Engineer: The target is a phosphopantetheine-binding protein from Actinomycetes, or possibly one domain of it. The site is a mostly helical surface with adjoining loops, and the binder is an antibody Fv.

Target sequence: MTNTEAALTQAHTRVVGTLSEMIRRDVGALSADKRIVDDLGLDSTSILELLMKLEDEFGVEFDPDTFEPRHFETIGTLTEYVAGQAEEQD

Starting design: VH: QVQLQQSGPRLVRPSQTLSLTCAISGDSIKIKTLLWSWIRQSPSRGLEWLGRTLAFFGGLNDYAVSVKSRITVNPDTSRNQFTLQLNSVTPEDTALYYCARQKFTSDGDIPDAFDYWGQGTLVTVSS VL: QSALTQPASVSGSPGQSITISCTGTSSDGGPQDKVNWYQQHPDKAPKVLLYEVSKGNSGVSSRFSGSKSGNTASLTISGLQAEDQADYHCSSKGDSGLDVFGGGTKLTVL

A model of the two together, with the target as the first chain:
């Protein structure tokens, strides 16, 4: 496993852990291909809560000039965005 | 002091697009804990929430089911404003339109009430 | 029709107390736990009175109080005054988790 793959795996675990606690679902049901809106049913206010919890979890501040709707399409795309932000802000 | 100032045409013909603008002063549309909504009011339906945007995250939007096929809410962060576009209007879309701000409760639980409202724009849809 | 049901009108005399109800219409569910109340005078935008069932907005008189029992939220106005004559709206989250309003109540002060 490459360093990038290990970082994404760790980020995925932390994202899924945060999401599981917030919406009270088992982590096993929260695969990377799940759509945050269409599959998990989160509205904009729940997504805002999730993103604020992820900022705290990863110790980062998301940049409104670079954050785009595609970044929270799925758990996987969100994980990639968060992992990238954590690396750049280290 | 937060103020919401509305502008836009007051008469729209059927099948056209209704467009309204809400300009924000005393606050920033980029504040990530704020939601910006359009609400309309008519004698037959009372107050009706139409949709909202969270401009900080690139326009994360929610829309009411009754209008979701026709509505777009667009933030404009450079001008500190947001717009409503409602396509293919009919006379049933005649209403007093408001923009409004919504923020989370102090305990961060869910979005709270609409605490600041624009002055209202009466839009008539008629031939 | 609205997911939240309010009486179309209520009336009272100065000094009396009146109550406006807001009842959910979904599958035996009441209004969500977070119910908000707005006052609207003629030709004015609504103004929030209460949020989260019973919490008063800044500057709102303690004559306005809110409660909830089962699927019905209530706004009570004590010591009714002429300036209380207005429309009153409740709001909450519908079954979809999106905002909904009640049909509104016209309060007449006799």
């Amino acid at each position: 496993m490459t360093n990038t793959e290990a970082a994404l795996t760790q980020a995925h675990t932390r994202v899924v852990g945060t999401l599981s606690e917030m919406i009270r679902r088992d982590v096993g049901a929260l695969s990377a291909d799940k759509r945050i809106v269409d599959d998990l049913g989160l509205d904009s206010t729940s997504i805002l809560e999730l993103l604020m919890k992820l900022e705290d979890e990863f110790g980062v501040e998301f940049d409104p000039d670079t954050f785009e709707p595609r970044h929270f399409e799925t758990i996987g795309t969100l994980t990639e965005y968060v992992a990238g932000q954590a690396e750049e802000q280290d | 002091q937060v103020q919401l100032q509305q502008s836009g045409p007051r008469l729209v013909r059927p099948s056209q697009t209704l467009s309204l603008t809400c300009a924000i002063s005393g606050d920033s549309i980029k504040i990530k804990t704020l939601l910006w909504s359009w609400i309309r009011q008519s004698p037959s339906r009372g107050l009706e929430w139409l949709g909202r945007t969270l401009a900080f995250f690139g326009g994360l939007n929610d829309y009411a089911v009754s209008v979701k096929s026709r509505i777009t809410v667009n933030p404009d962060t450079s001008r500190n404003q947001f717009t409503l576009q409602l396509n293919s209007v009919t006379p049933e879309d005649t209403a007093l339109y408001y923009c409004a701000r919504q923020k989370f409760t102090s305990d961060g639980d869910i979005p709270d009430a609409f605490d600041y409202w624009g002055q209202g724009t009466l839009v008539t849809v008629s031939s | 029709q609205s997911a939240l049901t309010q009486p179309a009108s209520v009336s009272g005399s100065p000094g009396q107390s009146i109550t406006i109800s807001c009842t959910g219409t979904s599958s035996d569910g009441g209004p969500q736990d977070k119910v908000n109340w707005y006052q609207q005078h003629p030709d004015k935008a609504p103004k929030v009175l209460l949020y989260e069932v019973s919490k008063g907005n800044s500057g709102v008189s303690s004559r306005f109080s809110g409660s909830k029992s089962g699927n019905t939220a209530s706004l009570t106005i004590s010591g009714l005054q002429a300036e209380d004559q207005a429309d009153y709206h409740c709001s909450s989250k519908g079954d979809s988790g999106l905002d909904v309003f009640g049909g509104g109540t016209k309060l007449t002060v006799l």

Analyst: All structures and binding effects here are computed predictions, not laboratory measurements. Binder residues carry HC or LC, for heavy or light chain, and unprefixed residues are the target's. Numbering is sequential along each chain.

Engineer: What do HC L54Y and HC F56P, both in CDR-H2, do?

Analyst: The starting design has no reliable placement on the target, so its contacts are unknown. Predicted affinity is lower with these replacements. The variant cannot be placed either, leaving the drop unexplained.

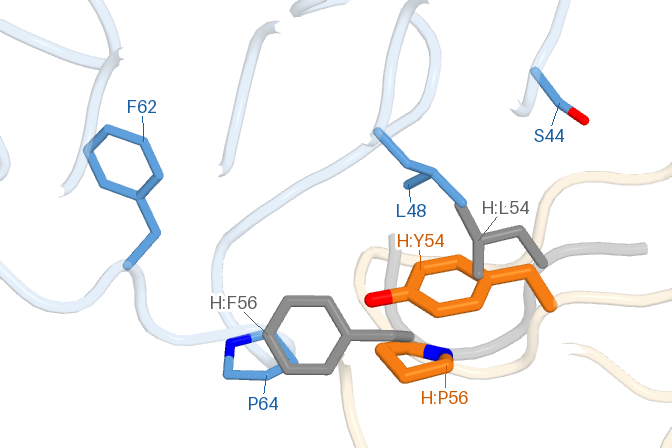
HC L54Y and HC F56P, with old side chains gray, new ones orange, and target S44, L48, F62 and P64 blue. The close-ups each come from a single predicted structure, whose polar contacts are dashed; only those that persist from model to model count as bonds in the text.

Engineer: And HC K32V with HC L35F, in CDR-H1?

Analyst: This pair comes out behind the start in the prediction. It removes a charge and adds a ring, but no dependable contacts show which matters.

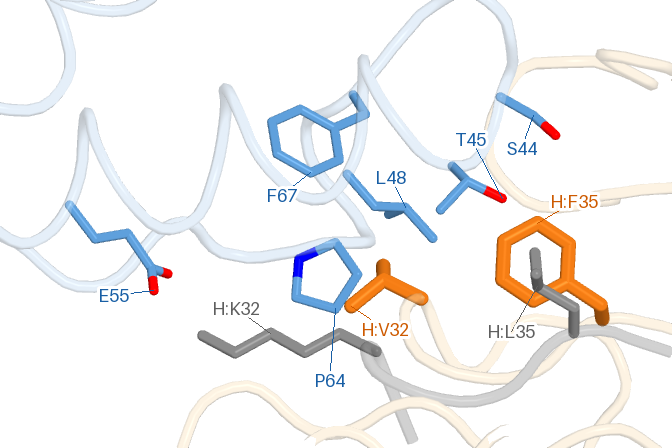
HC K32V and HC L35F with target S44, T45, L48 and E55.

Engineer: What about HC L35D and HC F56A?

Analyst: Computed binding goes down. Losing hydrophobic surface from both loops might contribute, though the binding geometry remains uncertain.

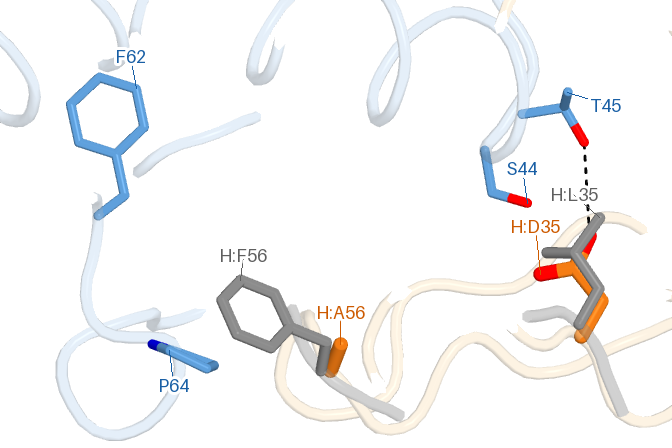
HC L35D and HC F56A with target S44, T45, F62 and P64.

Engineer: How do HC F57E and HC L60I fare in CDR-H2?

Analyst: They are predicted to weaken binding, again without a trustworthy structure to explain why. The start remains the working design.

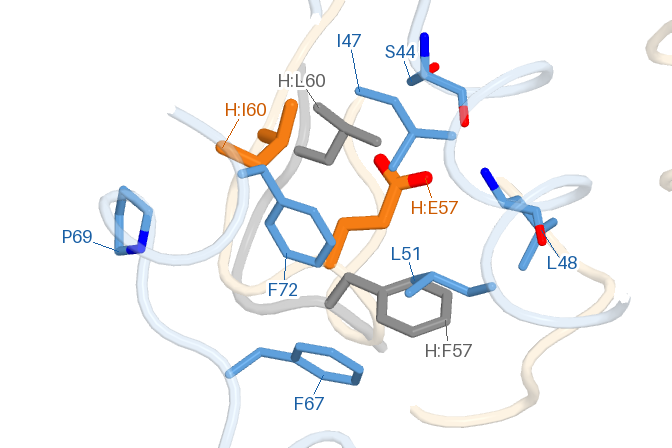
HC F57E and HC L60I with target I47, L48, F67 and F72.

Engineer: Suppose HC L35F comes with LC S96R, in CDR-L3.

Analyst: Neither old residue has known contacts. Predicted affinity is higher, and both replacements enter the working design. The antibody now has a defined placement: HC F35 lies against S44, T45 and L48, while LC R96 grazes D43. The ring plausibly offers the helix a broad packing surface, but it also appears in an earlier losing pair, so it cannot take sole credit.

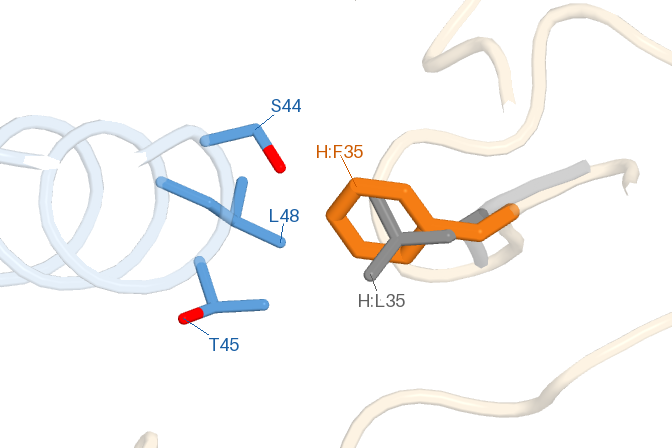
HC L35F with target S44, T45 and L48.

Engineer: From there, what happens with HC F56Y and HC G59K?

Analyst: HC F56 rests on P64, and HC G59 has no consistent partner. Computed binding goes up, so both are kept. HC Y56 stays on P64, HC K59 reaches P69, and HC F57 also gains contact with P64. Fuller coverage of these prolines may be the benefit.

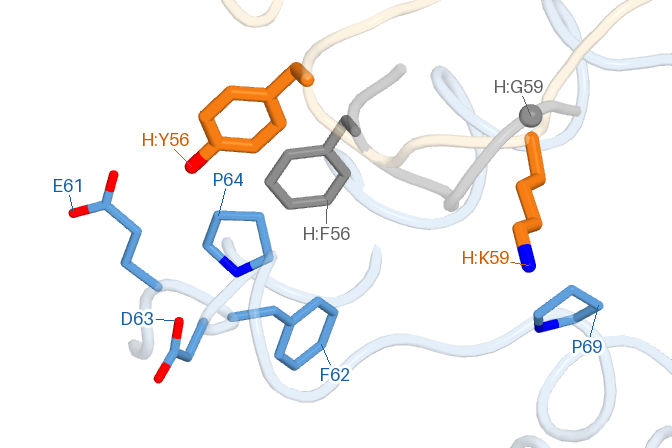
HC F56Y and HC G59K with target F62, P64 and P69.

Engineer: What of HC T33L, HC D109A and LC K93Y together?

Analyst: HC T33 in CDR-H1 brushes L48, LC K93 in CDR-L3 brushes D43 and T45, and HC D109 in CDR-H3 makes no lasting contact. The variant comes out behind in the prediction. Its placement becomes uncertain, so the contacts cannot identify a cause.

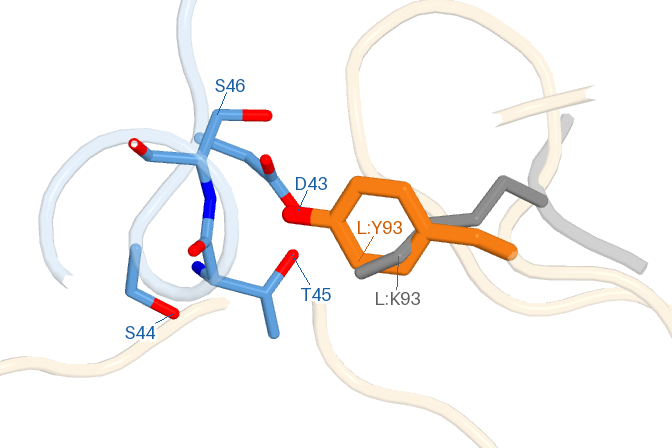
LC K93Y, overlaid on the earlier design's pose, with target D43, S44 and T45.

Engineer: And LC R96S with LC G97D?

Analyst: LC R96 hydrogen-bonds to the backbone of V37 in the working design, and LC G97 lightly touches D43. Predicted affinity is far lower. No reliable complex emerges, but losing that bond and putting a carboxylate near acidic D43 are both plausible costs.

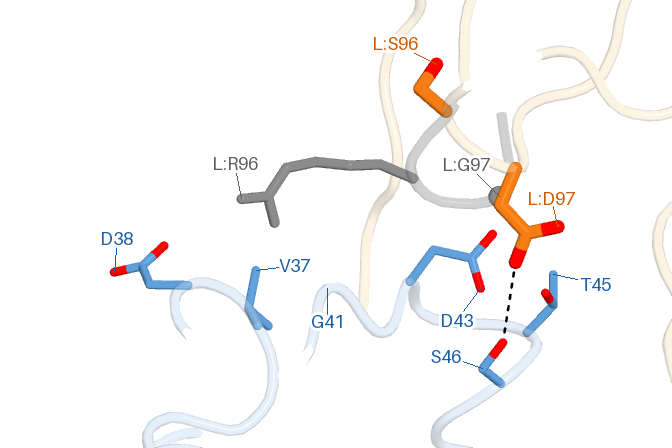
LC R96S and LC G97D with target V37, D38 and D43.

Engineer: How does a round with HC Y56F and HC I110L go?

Analyst: HC Y56 sits against P64, while HC I110 in CDR-H3 has no regular target partner. The pair is predicted to weaken binding and is dropped. HC F56 still meets P64 and HC L110 remains unengaged, so contacts do not explain the result.

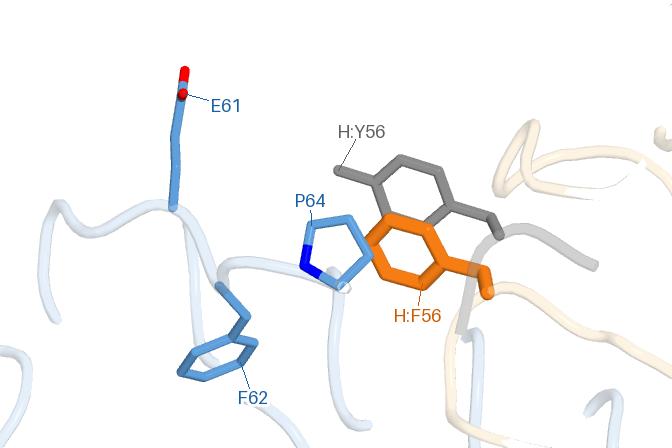
HC Y56F with target E61, F62 and P64.

Engineer: What follows from HC G58A, HC K59G and LC G94S?

Analyst: Of the old residues, only HC K59 consistently meets the target, at P69. Computed binding goes up sharply, and all three are carried forward. HC A58 skims F67 and P69, HC G59 skims P69 and F72, and LC S94 holds no stable contact. Such light touches hardly explain so large a gain. Perhaps shifting the glycine lets CDR-H2 settle better, but no replacement is isolated.

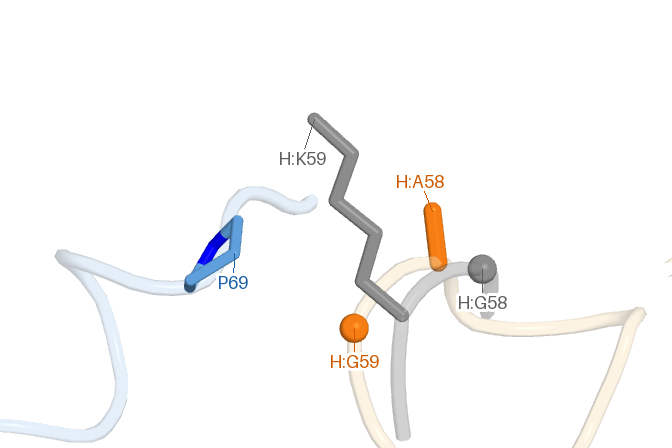
HC G58A and HC K59G with target P69.

Engineer: What about HC F57L with HC P111T?

Analyst: HC F57 nestles among L48, L51, P64 and F67, whereas HC P111 in CDR-H3 has no persistent contact. Predicted affinity is lower. HC L57 retains only F67, although HC L60 picks up S44. Leucine probably cannot span this hydrophobic patch as the ring does, and replacing the proline may also matter.

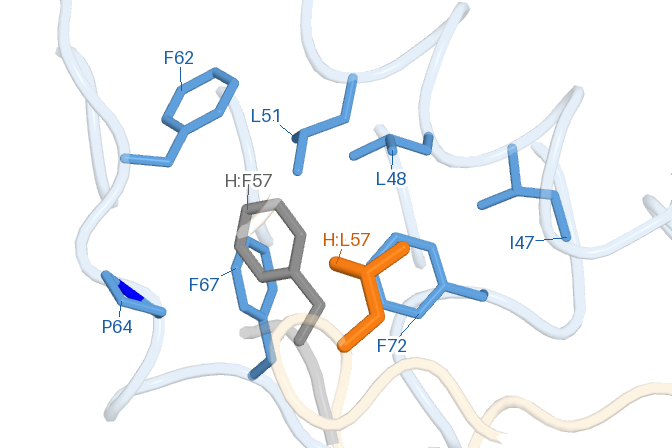
HC F57L with target L48, L51, P64 and F67.

Engineer: And HC F57M with HC L60S?

Analyst: HC F57 covers that same patch, and HC L60 lies against I47, F67 and F72. This variant comes out far behind in the prediction. It has no dependable placement, possibly because flexible methionine and small, polar serine leave the nonpolar surface poorly covered.

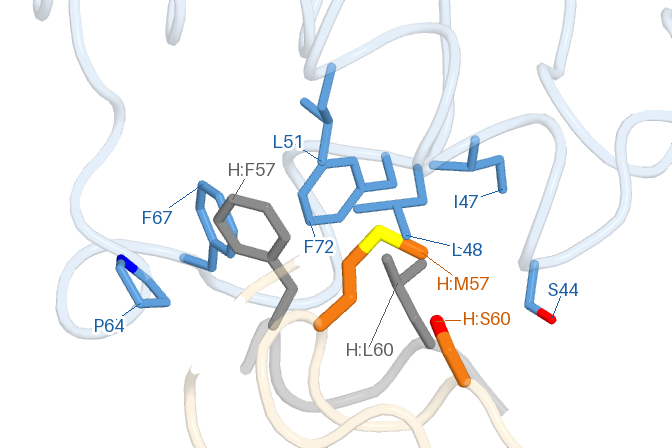
HC F57M and HC L60S with target I47, L48, F67 and F72.

Engineer: What if HC L60I accompanies HC G108R?

Analyst: HC L60 has those same partners, and HC G108 in CDR-H3 has no steady one. The pair is predicted to strengthen binding and joins the working design. HC I60 keeps the leucine's contacts and adds S44, while HC R108 forms a salt bridge with E49. Elsewhere, HC K30 gains packing against P64, and HC K32 against M52. Both shape and charge pairing may help. The earlier loss involving HC L60I includes HC F57E, so neither round isolates the isoleucine.

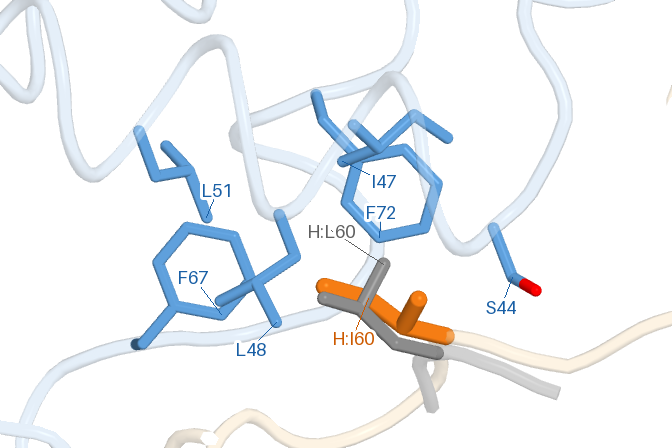
HC L60I with target S44, I47, F67 and F72.

Engineer: How about HC K30Y, HC L54S and HC G59M?

Analyst: HC K30 in CDR-H1 leans on P64 and forms a salt bridge with D65. HC L54 meets L48, and HC G59 grazes P69 and F72. Computed binding goes down steeply. The new contacts are unknown, but tyrosine lacks the charge for that bridge, serine offers little nonpolar surface, and methionine may crowd the loop.

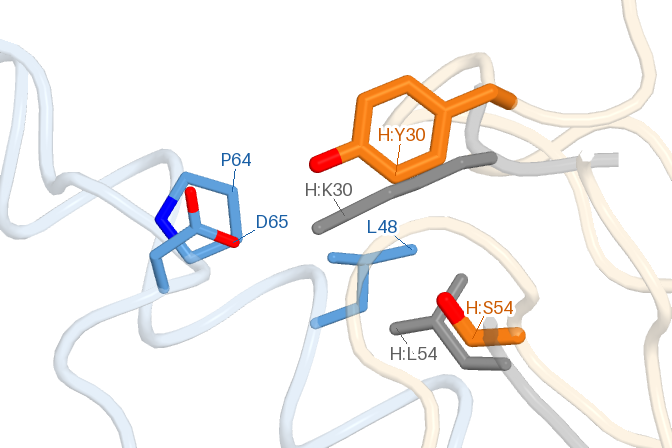
HC K30Y and HC L54S with target L48, P64 and D65.

Engineer: And HC L54V, HC F104I and LC K93N?

Analyst: HC L54 contacts L48, HC F104 in CDR-H3 spreads across T45, L48, E49 and M52, and LC K93 just reaches T45. Predicted affinity is much lower. HC V54 keeps L48, but HC I104 only brushes it, and LC N93 loses regular contact. HC R52 also loses its salt bridge with D43 and hydrogen bond to S44. HC P111 gains T45, while HC D109 comes close to the similarly charged E49. Removing the ring may unsettle the wider interface, though the three replacements cannot be separated.

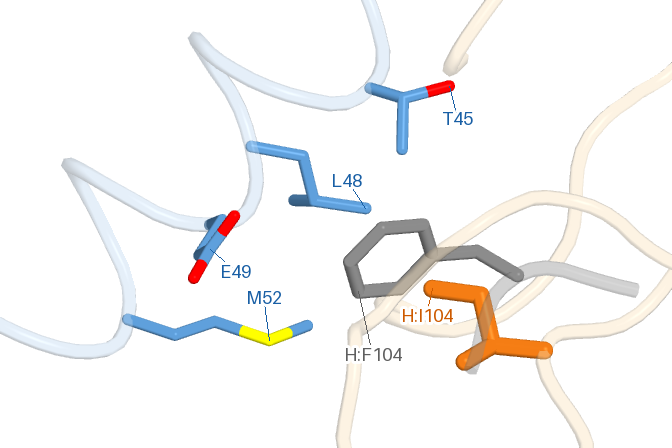
HC F104I with target T45, L48, E49 and M52.

Engineer: Which design is best overall?

Analyst: The one carrying HC L35F, HC F56Y, HC G58A, HC L60I, HC G108R, LC G94S and LC S96R. It comes out far ahead of the start in the prediction, with a confidently modelled interface.

Final design: VH: QVQLQQSGPRLVRPSQTLSLTCAISGDSIKIKTLFWSWIRQSPSRGLEWLGRTLAYFAGINDYAVSVKSRITVNPDTSRNQFTLQLNSVTPEDTALYYCARQKFTSDRDIPDAFDYWGQGTLVTVSS VL: QSALTQPASVSGSPGQSITISCTGTSSDGGPQDKVNWYQQHPDKAPKVLLYEVSKGNSGVSSRFSGSKSGNTASLTISGLQAEDQADYHCSSKSDRGLDVFGGGTKLTVL

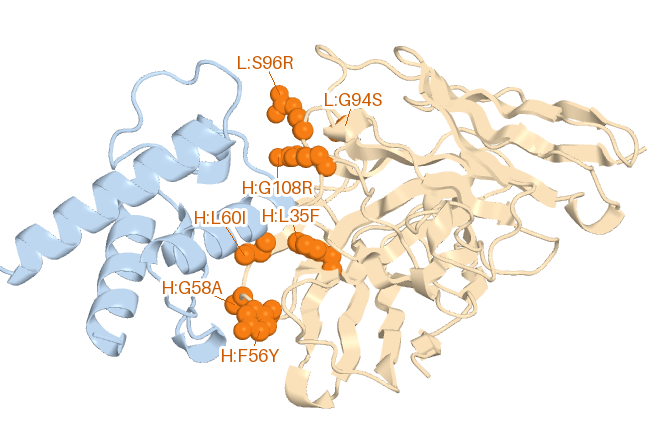
The whole final complex, with the target pale blue, the binder pale orange, and side chains that differ from the start as orange spheres.

Engineer: So what does this target want from a binder?

Analyst: The predictions favor a hydrophobic centre, with aromatic HC F35, HC F57 and HC F104 and aliphatic HC L54 gathered around L48. Branched HC I60 covers I47, F67 and F72, HC Y56 rests on P64, and HC A58 and HC G59 keep the loop small near P69.

Around that centre, they favor positive side chains facing the target's acids: HC K30 with D65, HC K32 with E55, HC R52 with D43, and HC R108 with E49. Framework HC D62 hydrogen-bonds to S44 despite its like-charged neighbor D43.

Because replacements come in groups, the cautions are inferences: avoid replacing the rings at HC F57 and HC F104 with aliphatic side chains, making HC L54 or HC I60 small and polar, removing the charge at HC K30, or making CDR-L3 more acidic near D43.